# Designing a minibinder for a hemerythrin-like protein

The target is a bacterial protein containing a hemerythrin-like domain. Its binding site combines a loop, bearing two phenylalanines and several acidic residues, with parts of the nearby helices.

Target sequence: MQPIEPLMREHRLILRMVELMRRELERLRSNVAVDPEFAFVDPAFIDLAVDFLRTYADRCHHGKEEELLFAALAGRDLQSDLKKLLEELIEEHERAREYTRELIRAKEAYLREEKEAVNRVLCYLDKLTAMYPKHIIKEDQHFFIPLMEYFSPEEKEALLAQMWDFDRQLIHERYEEVVAGVENRRACRL

Starting binder, 66 residues: SPEEAFNDPVGQEFLRAFPQLAQYFADAVASDPDSPQGRKDYRERMKVVLRHLRKFRARVRRERGQ

This is the structural model for those sequences.
């Protein structure tokens, strides 16, 4: 198994979530076009989508890309097109983080009945649903496969094992954070 | 209960007039009351549906001179 296979498998699930987000975007656009006074955002869906993007797409998937795959390229002499792609992909990860942050802020503004909140939700749903498919095509078709020429079979095996270990640690990290959060809240109330 | 706001004739008219919001109301009611996430989902969804019911009642009052 190639070390990029777990990453490419994750892309398929991310695209399924992005399709759900695209359908919500189109539902909301239709609402605004037909009856803007009664257009509504579904805050529970936004929470679910943002949680997915922050945990599955970013902490898990981008974490493995940045901390394992891209880190393993440090000091290698990449072809200029791959070096340009790497820089673009890193920037796009940061942009996705920004858009996701702004989407949840727009949802919070909507719940506070702020005047432009629906337009902000539309804006960031549009940005995220446009960007993720293009980003994924760039990785799957133009970056990951050529990148594998830079690794020996032994390096690929090690990288794949690191990908699996990264995944195995995420549930422990998650519940460490949950427990620490409860400890902090209760310490503040004593 | 916030759900009882939809029982009167204007509330029922609202749910008939806005099928997507009626489905959203049903989704809120179906939220799991035994989980923190389900309770949050109920609260936020119900806040949205009640906001739109309020808007609808105001529109009905204007159009019907009430």
């Amino acid at each position: 198994m190639q070390p990029i296979e777990p990453l490419m498998r994750e892309h398929r699930l991310i695209l399924r979530m992005v399709e759900l987000m695209r359908r919500e975007l189109e539902r909301l656009r239709s609402n605004v076009a037909v009856d803007p006074e009664f257009a509504f955002v579904d805050p529970a869906f936004i929470d679910l989508a943002v949680d997915f993007l922050r945990t599955y797409a970013d902490r898990c998937h981008h974490g493995k890309e940045e901390e394992l795959l891209f880190a393993a390229l440090a000091g290698r002499d990449l072809q200029s097109d791959l070096k340009k792609l790497l820089e673009e992909l890193i920037e796009e990860h940061e942009r996705a983080r920004e858009y996701t942050r702004e989407l949840i802020r727009a949802k919070e503004a909507y719940l506070r009945e702020e005047k432009e909140a629906v337009n902000r939700v539309l804006c960031y749903l549009d940005k995220l649903t446009a960007m993720y498919p293009k980003h994924i095509i760039k990785e799957d078709q133009h970056f990951f496969i050529p990148l594998m020429e830079y690794f020996s079979p032994e390096e690929k095996e090690a990288l794949l094992a690191q990908m699996w270990d990264f995944d195995r640690q995420l549930i422990h990290e998650r519940y460490e954070e949950v427990v620490a959060g409860v400890e902090n809240r209760r310490a503040c109330r004593l | 209960s916030p759900e009882e706001a939809f029982n009167d004739p204007v509330g029922q008219e609202f749910l008939r007039a806005f099928p997507q919001l009626a489905q959203y109301f049903a989704d809120a009611v179906a939220s799991d009351p035994d989980s923190p996430q389900g309770r949050k989902d109920y609260r936020e969804r119900m806040k949205v549906v009640l906001r739109h019911l309020r808007k609808f009642r105001a529109r009905v009052r204007r159009e019907r001179g009430q």

The structures and binding effects described here may be plausible, but they are computed rather than measured. Each trial makes one or two swaps in the current lead, the best binder design so far.

## The rim and center of the site

Trial 1. What follows from asparagine in place of Gln20 in helix 3, with tyrosine in place of Arg51 in helix 4?

Prediction: Binding is about unchanged, so the starting design stays. Asn20 still touches target Phe40 but loses a hydrogen bond to target Asn31. Tyr51 rests against target Glu113, giving up arginine's salt bridge there and its hydrogen bonds to the target backbone at Tyr110 and Leu111. These polar links appear dispensable.

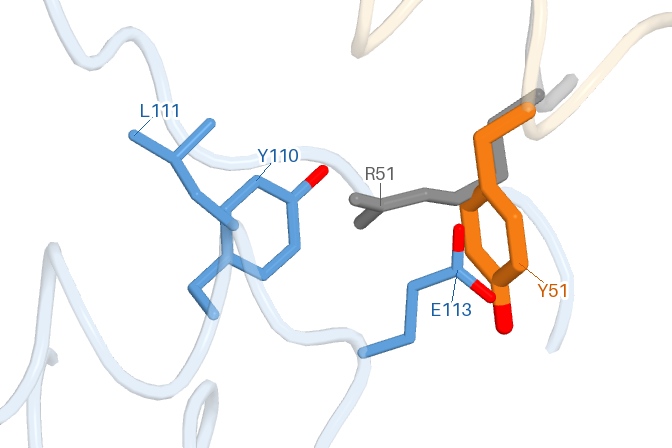
Tyrosine (orange) in place of Arg51 (gray), with target Tyr110, Leu111 and Glu113 in blue. The close-ups each come from a single predicted structure, whose polar contacts are dashed; the text follows the consensus of the predictions, so the two can differ.

Trial 2. How does proline in place of Phe56, in helix 4, fare?

Prediction: The variant is expected to be a far weaker binder. Phe56 lies against target Phe38, whereas the proline variant cannot be placed reliably on the target. Proline removes the aromatic ring and probably disrupts the helix too.

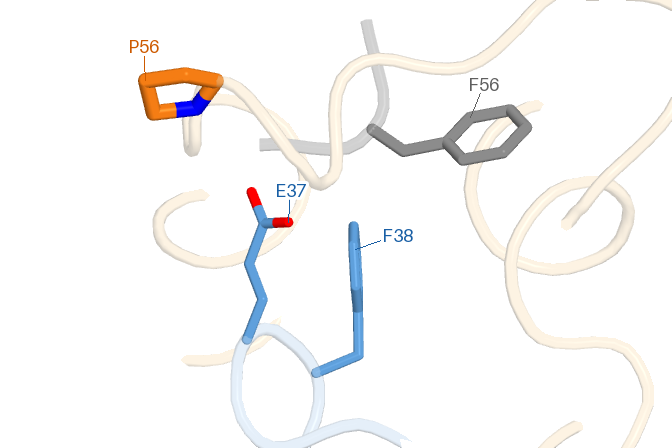
Proline in place of Phe56, overlaid on the earlier design's pose beside target Glu37 and Phe38.

Trial 3. What about tyrosine in place of Leu21 in helix 3, with phenylalanine in place of Glu44 in helix 4?

Prediction: Computed binding goes down. Tyr21 keeps leucine's contact with target Phe40, reaches target Phe38 and hydrogen-bonds to the loop's backbone. Phe44, however, only grazes target Asp47, while glutamate touched target Pro43 and Leu111 and paired with target Lys107. Binder Lys40 also loses its salt bridge to Asp47. These losses may outweigh the gains, though neither swap is tested alone.

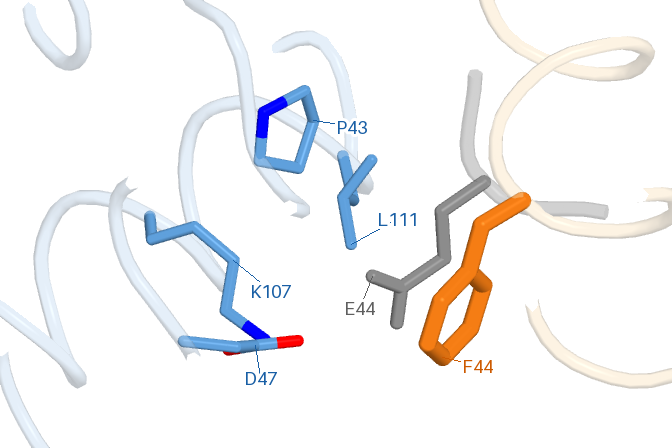
Phenylalanine in place of Glu44, with target Pro43, Asp47, Lys107 and Leu111.

## Along the target's phenylalanine loop

Trial 4. What does tyrosine in place of His52, in helix 4, do?

Prediction: Computed binding holds steady. Both rings contact target Phe38 and Phe40 and hydrogen-bond to the backbone of target Ala39. Tyrosine adds packing and a hydrogen bond with target Tyr110, to no evident benefit.

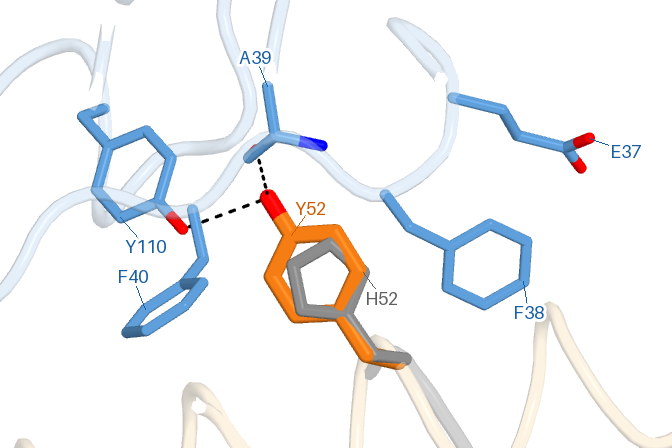
Tyrosine in place of His52, with target Phe38, Ala39, Phe40 and Tyr110.

Trial 5. How does glutamate in place of Gln20 compare?

Prediction: The calculation has no clear preference. Glutamate has nearly glutamine's shape and preserves both the hydrogen bond to target Asn31 and the contact with target Phe40, so the added charge seems tolerated.

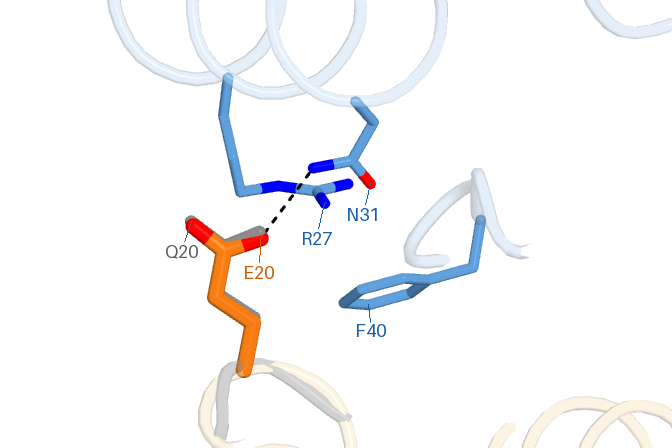
Glutamate in place of Gln20, with target Arg27, Asn31 and Phe40.

Trial 6. What happens with arginine in place of Phe18, in a binder loop?

Prediction: Binding is expected to stay about the same. Arginine takes over the contact with target Phe38 and adds a salt bridge to target Asp35, which may compensate for the missing ring.

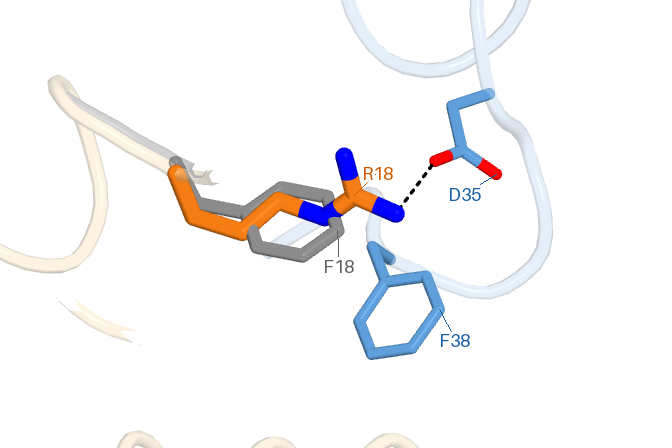
Arginine in place of Phe18, with target Asp35 and Phe38.

Trial 7. And arginine in place of Lys55, in helix 4?

Prediction: The swap is neither favored nor disfavored. Either long, positive side chain can lie along target Phe38 and hydrogen-bond to the backbone of target Glu37. The starting design is still the current lead.

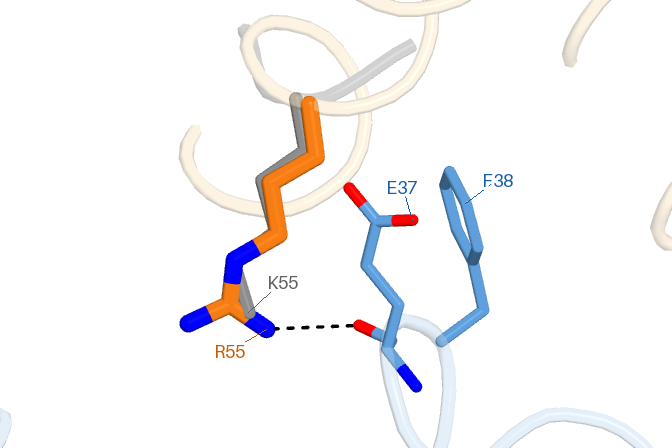
Arginine in place of Lys55, with target Glu37 and Phe38.

## Helix 4 and its neighbors

Trial 8. What comes of asparagine in place of Glu44 and isoleucine in place of Arg59, both in helix 4?

Prediction: This variant is predicted to bind more tightly and becomes the current lead. Asn44 still touches target Pro43 and Leu111, shedding both the close like charge with target Asp47 and the salt bridge to target Lys107. Ile59 meets target Phe38 as arginine did, but with a wholly nonpolar side chain. Either swap could account for the gain, which comes even though binder Arg45 loses its salt bridge to target Asp42.

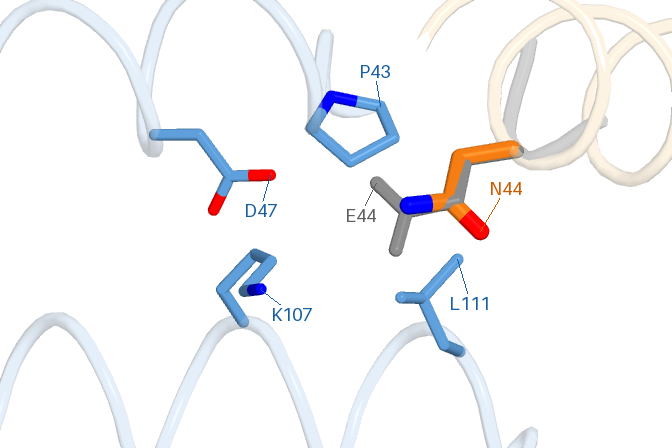
Asparagine in place of Glu44, with target Pro43, Asp47, Lys107 and Leu111.

Trial 9. What is the effect of asparagine in place of both Phe14, in helix 2, and Lys55?

Prediction: Computed binding goes down sharply. Phe14 rested on target Phe38, but Asn14 finds no lasting partner. Asn55 still touches that ring but loses lysine's contacts with target Glu37, and binder His52 lets go of target Ala39 and Phe40. The hold on the loop seems to loosen, though the blame cannot be divided between the swaps.

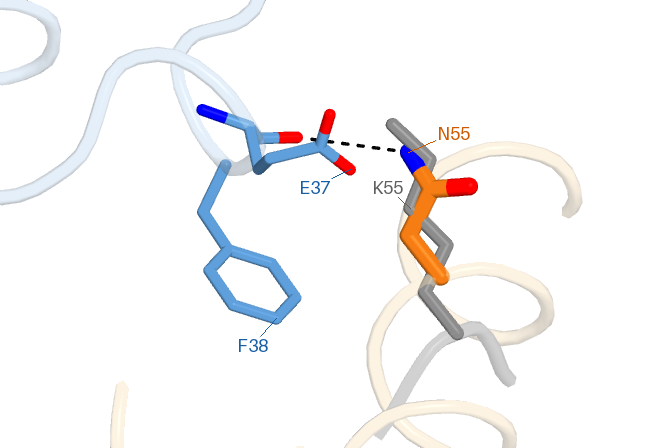
Asparagine in place of Lys55, with target Glu37 and Phe38.

Trial 10. How does aspartate in place of Asn44 fare?

Prediction: The swap is favored by the calculation and joins the current lead. Aspartate keeps the contacts with target Pro43 and Leu111, although it brings negative charge near target Asp47. The salt bridge from binder Arg45 to target Asp42 returns and may help; Asp44's own contacts do not explain the gain.

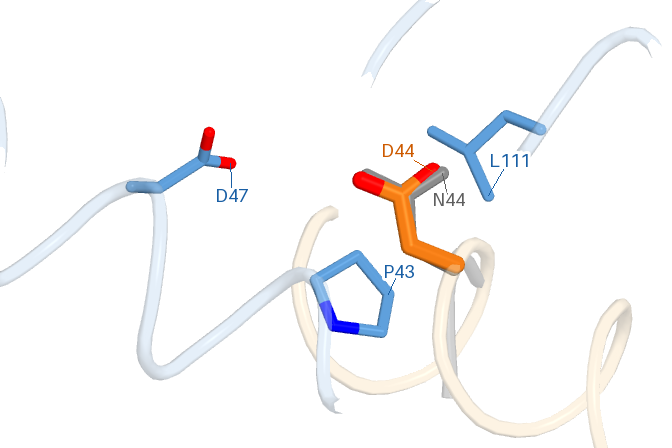
Aspartate in place of Asn44, with target Pro43, Asp47 and Leu111.

Trial 11. What about tyrosine in place of Phe18, together with arginine in place of Lys55?

Prediction: Computed binding is essentially unchanged, and neither swap is kept. Both positions still touch target Phe38. Arg55 retains the salt bridge that lysine makes with target Glu37 in the current lead, but not the backbone hydrogen bond. Similar side chains apparently do similar work here.

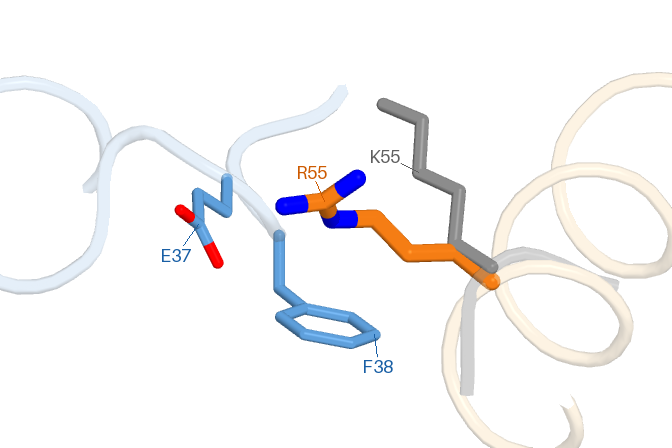
Arginine in place of Lys55, beside target Glu37 and Phe38.

## Around target Phe40, Asp42 and Pro43

Trial 12. What does leucine in place of Tyr24, in helix 3, do?

Prediction: The variant is expected to be a far stronger binder and becomes the current lead. Leucine keeps the packing against target Phe40 and Asp42 while dropping tyrosine's hydrogen bonds to Asp42 and the backbone of target Val41. Binder Val48 now reaches Phe40, and binder Arg45 reaches target Pro43. The smaller side chain may let the helices settle closer, even though binder Asp27 approaches the similarly charged Asp42.

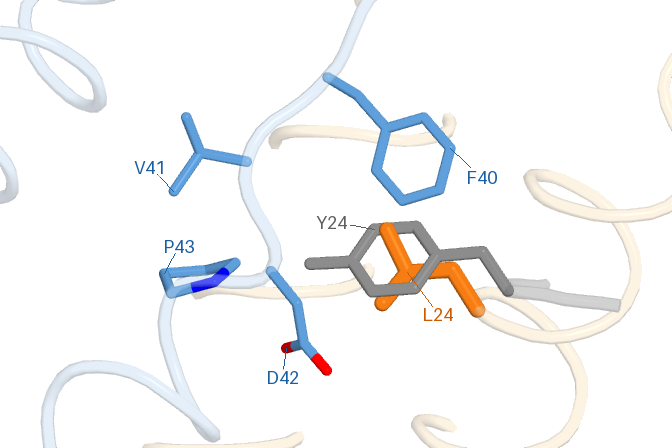
Leucine in place of Tyr24, with target Phe40, Val41, Asp42 and Pro43.

Trial 13. What follows from arginine in place of Leu24 and leucine in place of Phe56?

Prediction: The pair is strongly disfavored by the calculation. Both positions keep their packing partners, but Arg24 brings positive charge near target Arg27, and binder Phe14 and Phe18 lose touch with target Phe38. Charge repulsion, a poorer fit around that ring, or both may be responsible.

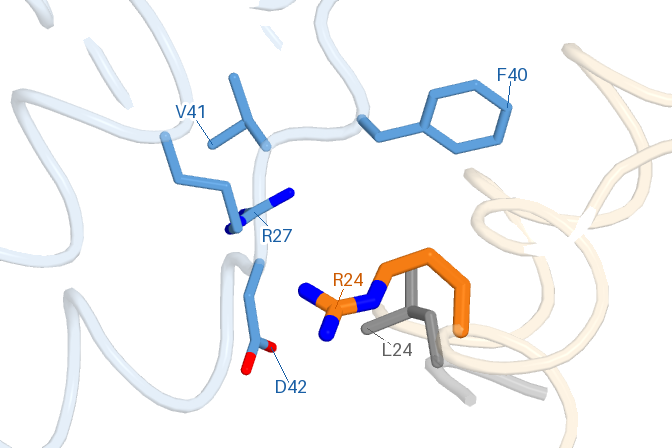
Arginine in place of Leu24, with target Arg27, Phe40, Val41 and Asp42.

Trial 14. How does isoleucine in place of Asp44 compare?

Prediction: Computed binding stays level, so Asp44 remains. Isoleucine also touches target Pro43 and Leu111, adds target Ala44 and avoids the like charge of target Asp47. Negative charge therefore seems unnecessary at this position.

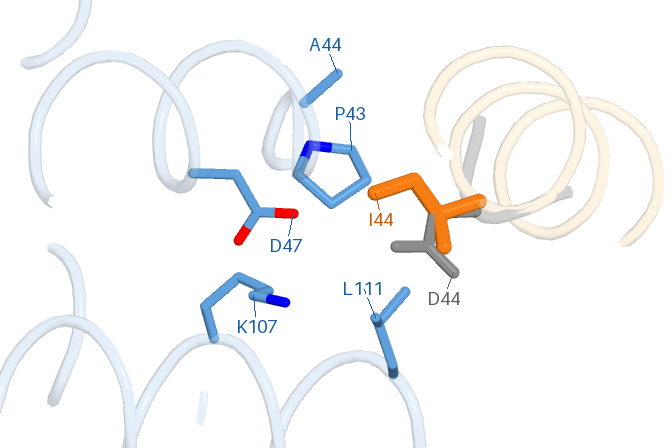
Isoleucine in place of Asp44, with target Pro43, Ala44, Asp47 and Leu111.

Trial 15. What happens with tryptophan in place of Arg45, in helix 4?

Prediction: The design is predicted to bind far more weakly. Arginine pairs with target Asp42 and lies across target Pro43 and Ala44, whereas tryptophan makes no stable contact with the target. Binder Phe14, Lys47 and Val48 also lose contacts. Since trial 8 improved without this salt bridge, the bulky ring's poor fit probably matters beyond the lost charge.

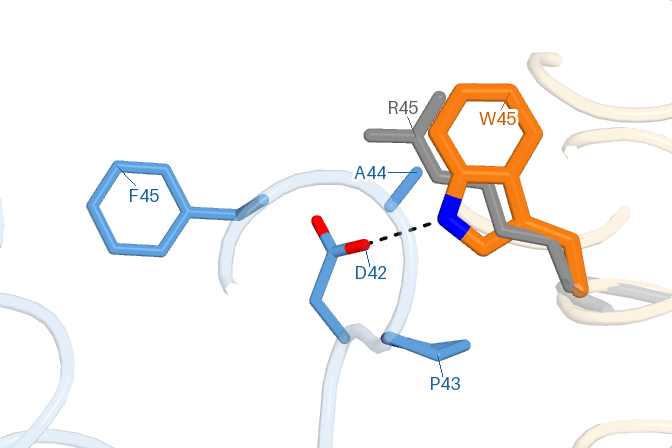
Tryptophan in place of Arg45, with target Asp42, Pro43, Ala44 and Phe45.

## The whole interface

The best design comes from trial 12 and is predicted to bind far more tightly than the start. It carries leucine in place of Tyr24, aspartate in place of Glu44 and isoleucine in place of Arg59.

Final binder: SPEEAFNDPVGQEFLRAFPQLAQLFADAVASDPDSPQGRKDYRDRMKVVLRHLRKFRAIVRRERGQ

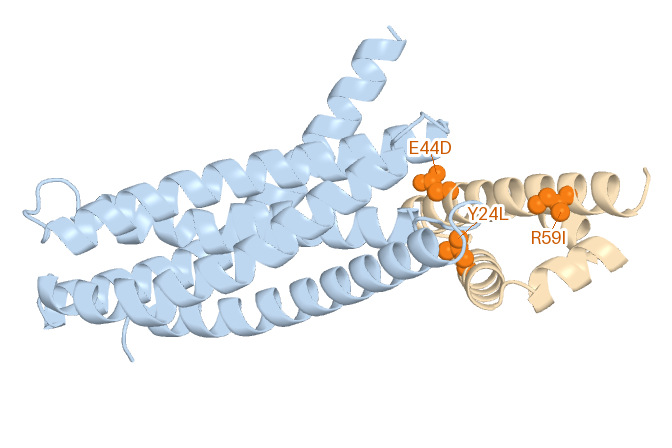
The final complex, with the target pale blue, the binder pale orange and side chains that differ from the start as orange spheres.

The predictions favor a largely nonpolar cradle for the target's two loop phenylalanines. Binder Phe14, Phe18, Leu21, His52, Phe56 and Ile59 surround target Phe38, while binder Leu21, Leu24 and Val48 meet target Phe40. Leucine at binder position 24 gives the clearest single gain. On helix 4, the predictions favor arginine at 45, aspartate or isoleucine at 44, and lysine or arginine at 55. Binder positions 18, 20, 51 and 52 tolerate the alternatives tried, and extra polar contacts bring no reliable computed benefit.

The calculations argue against proline at 56 and tryptophan at 45. They also disfavor three combinations whose parts remain unseparated: tyrosine at 21 with phenylalanine at 44, asparagine at both 14 and 55, and arginine at 24 with leucine at 56.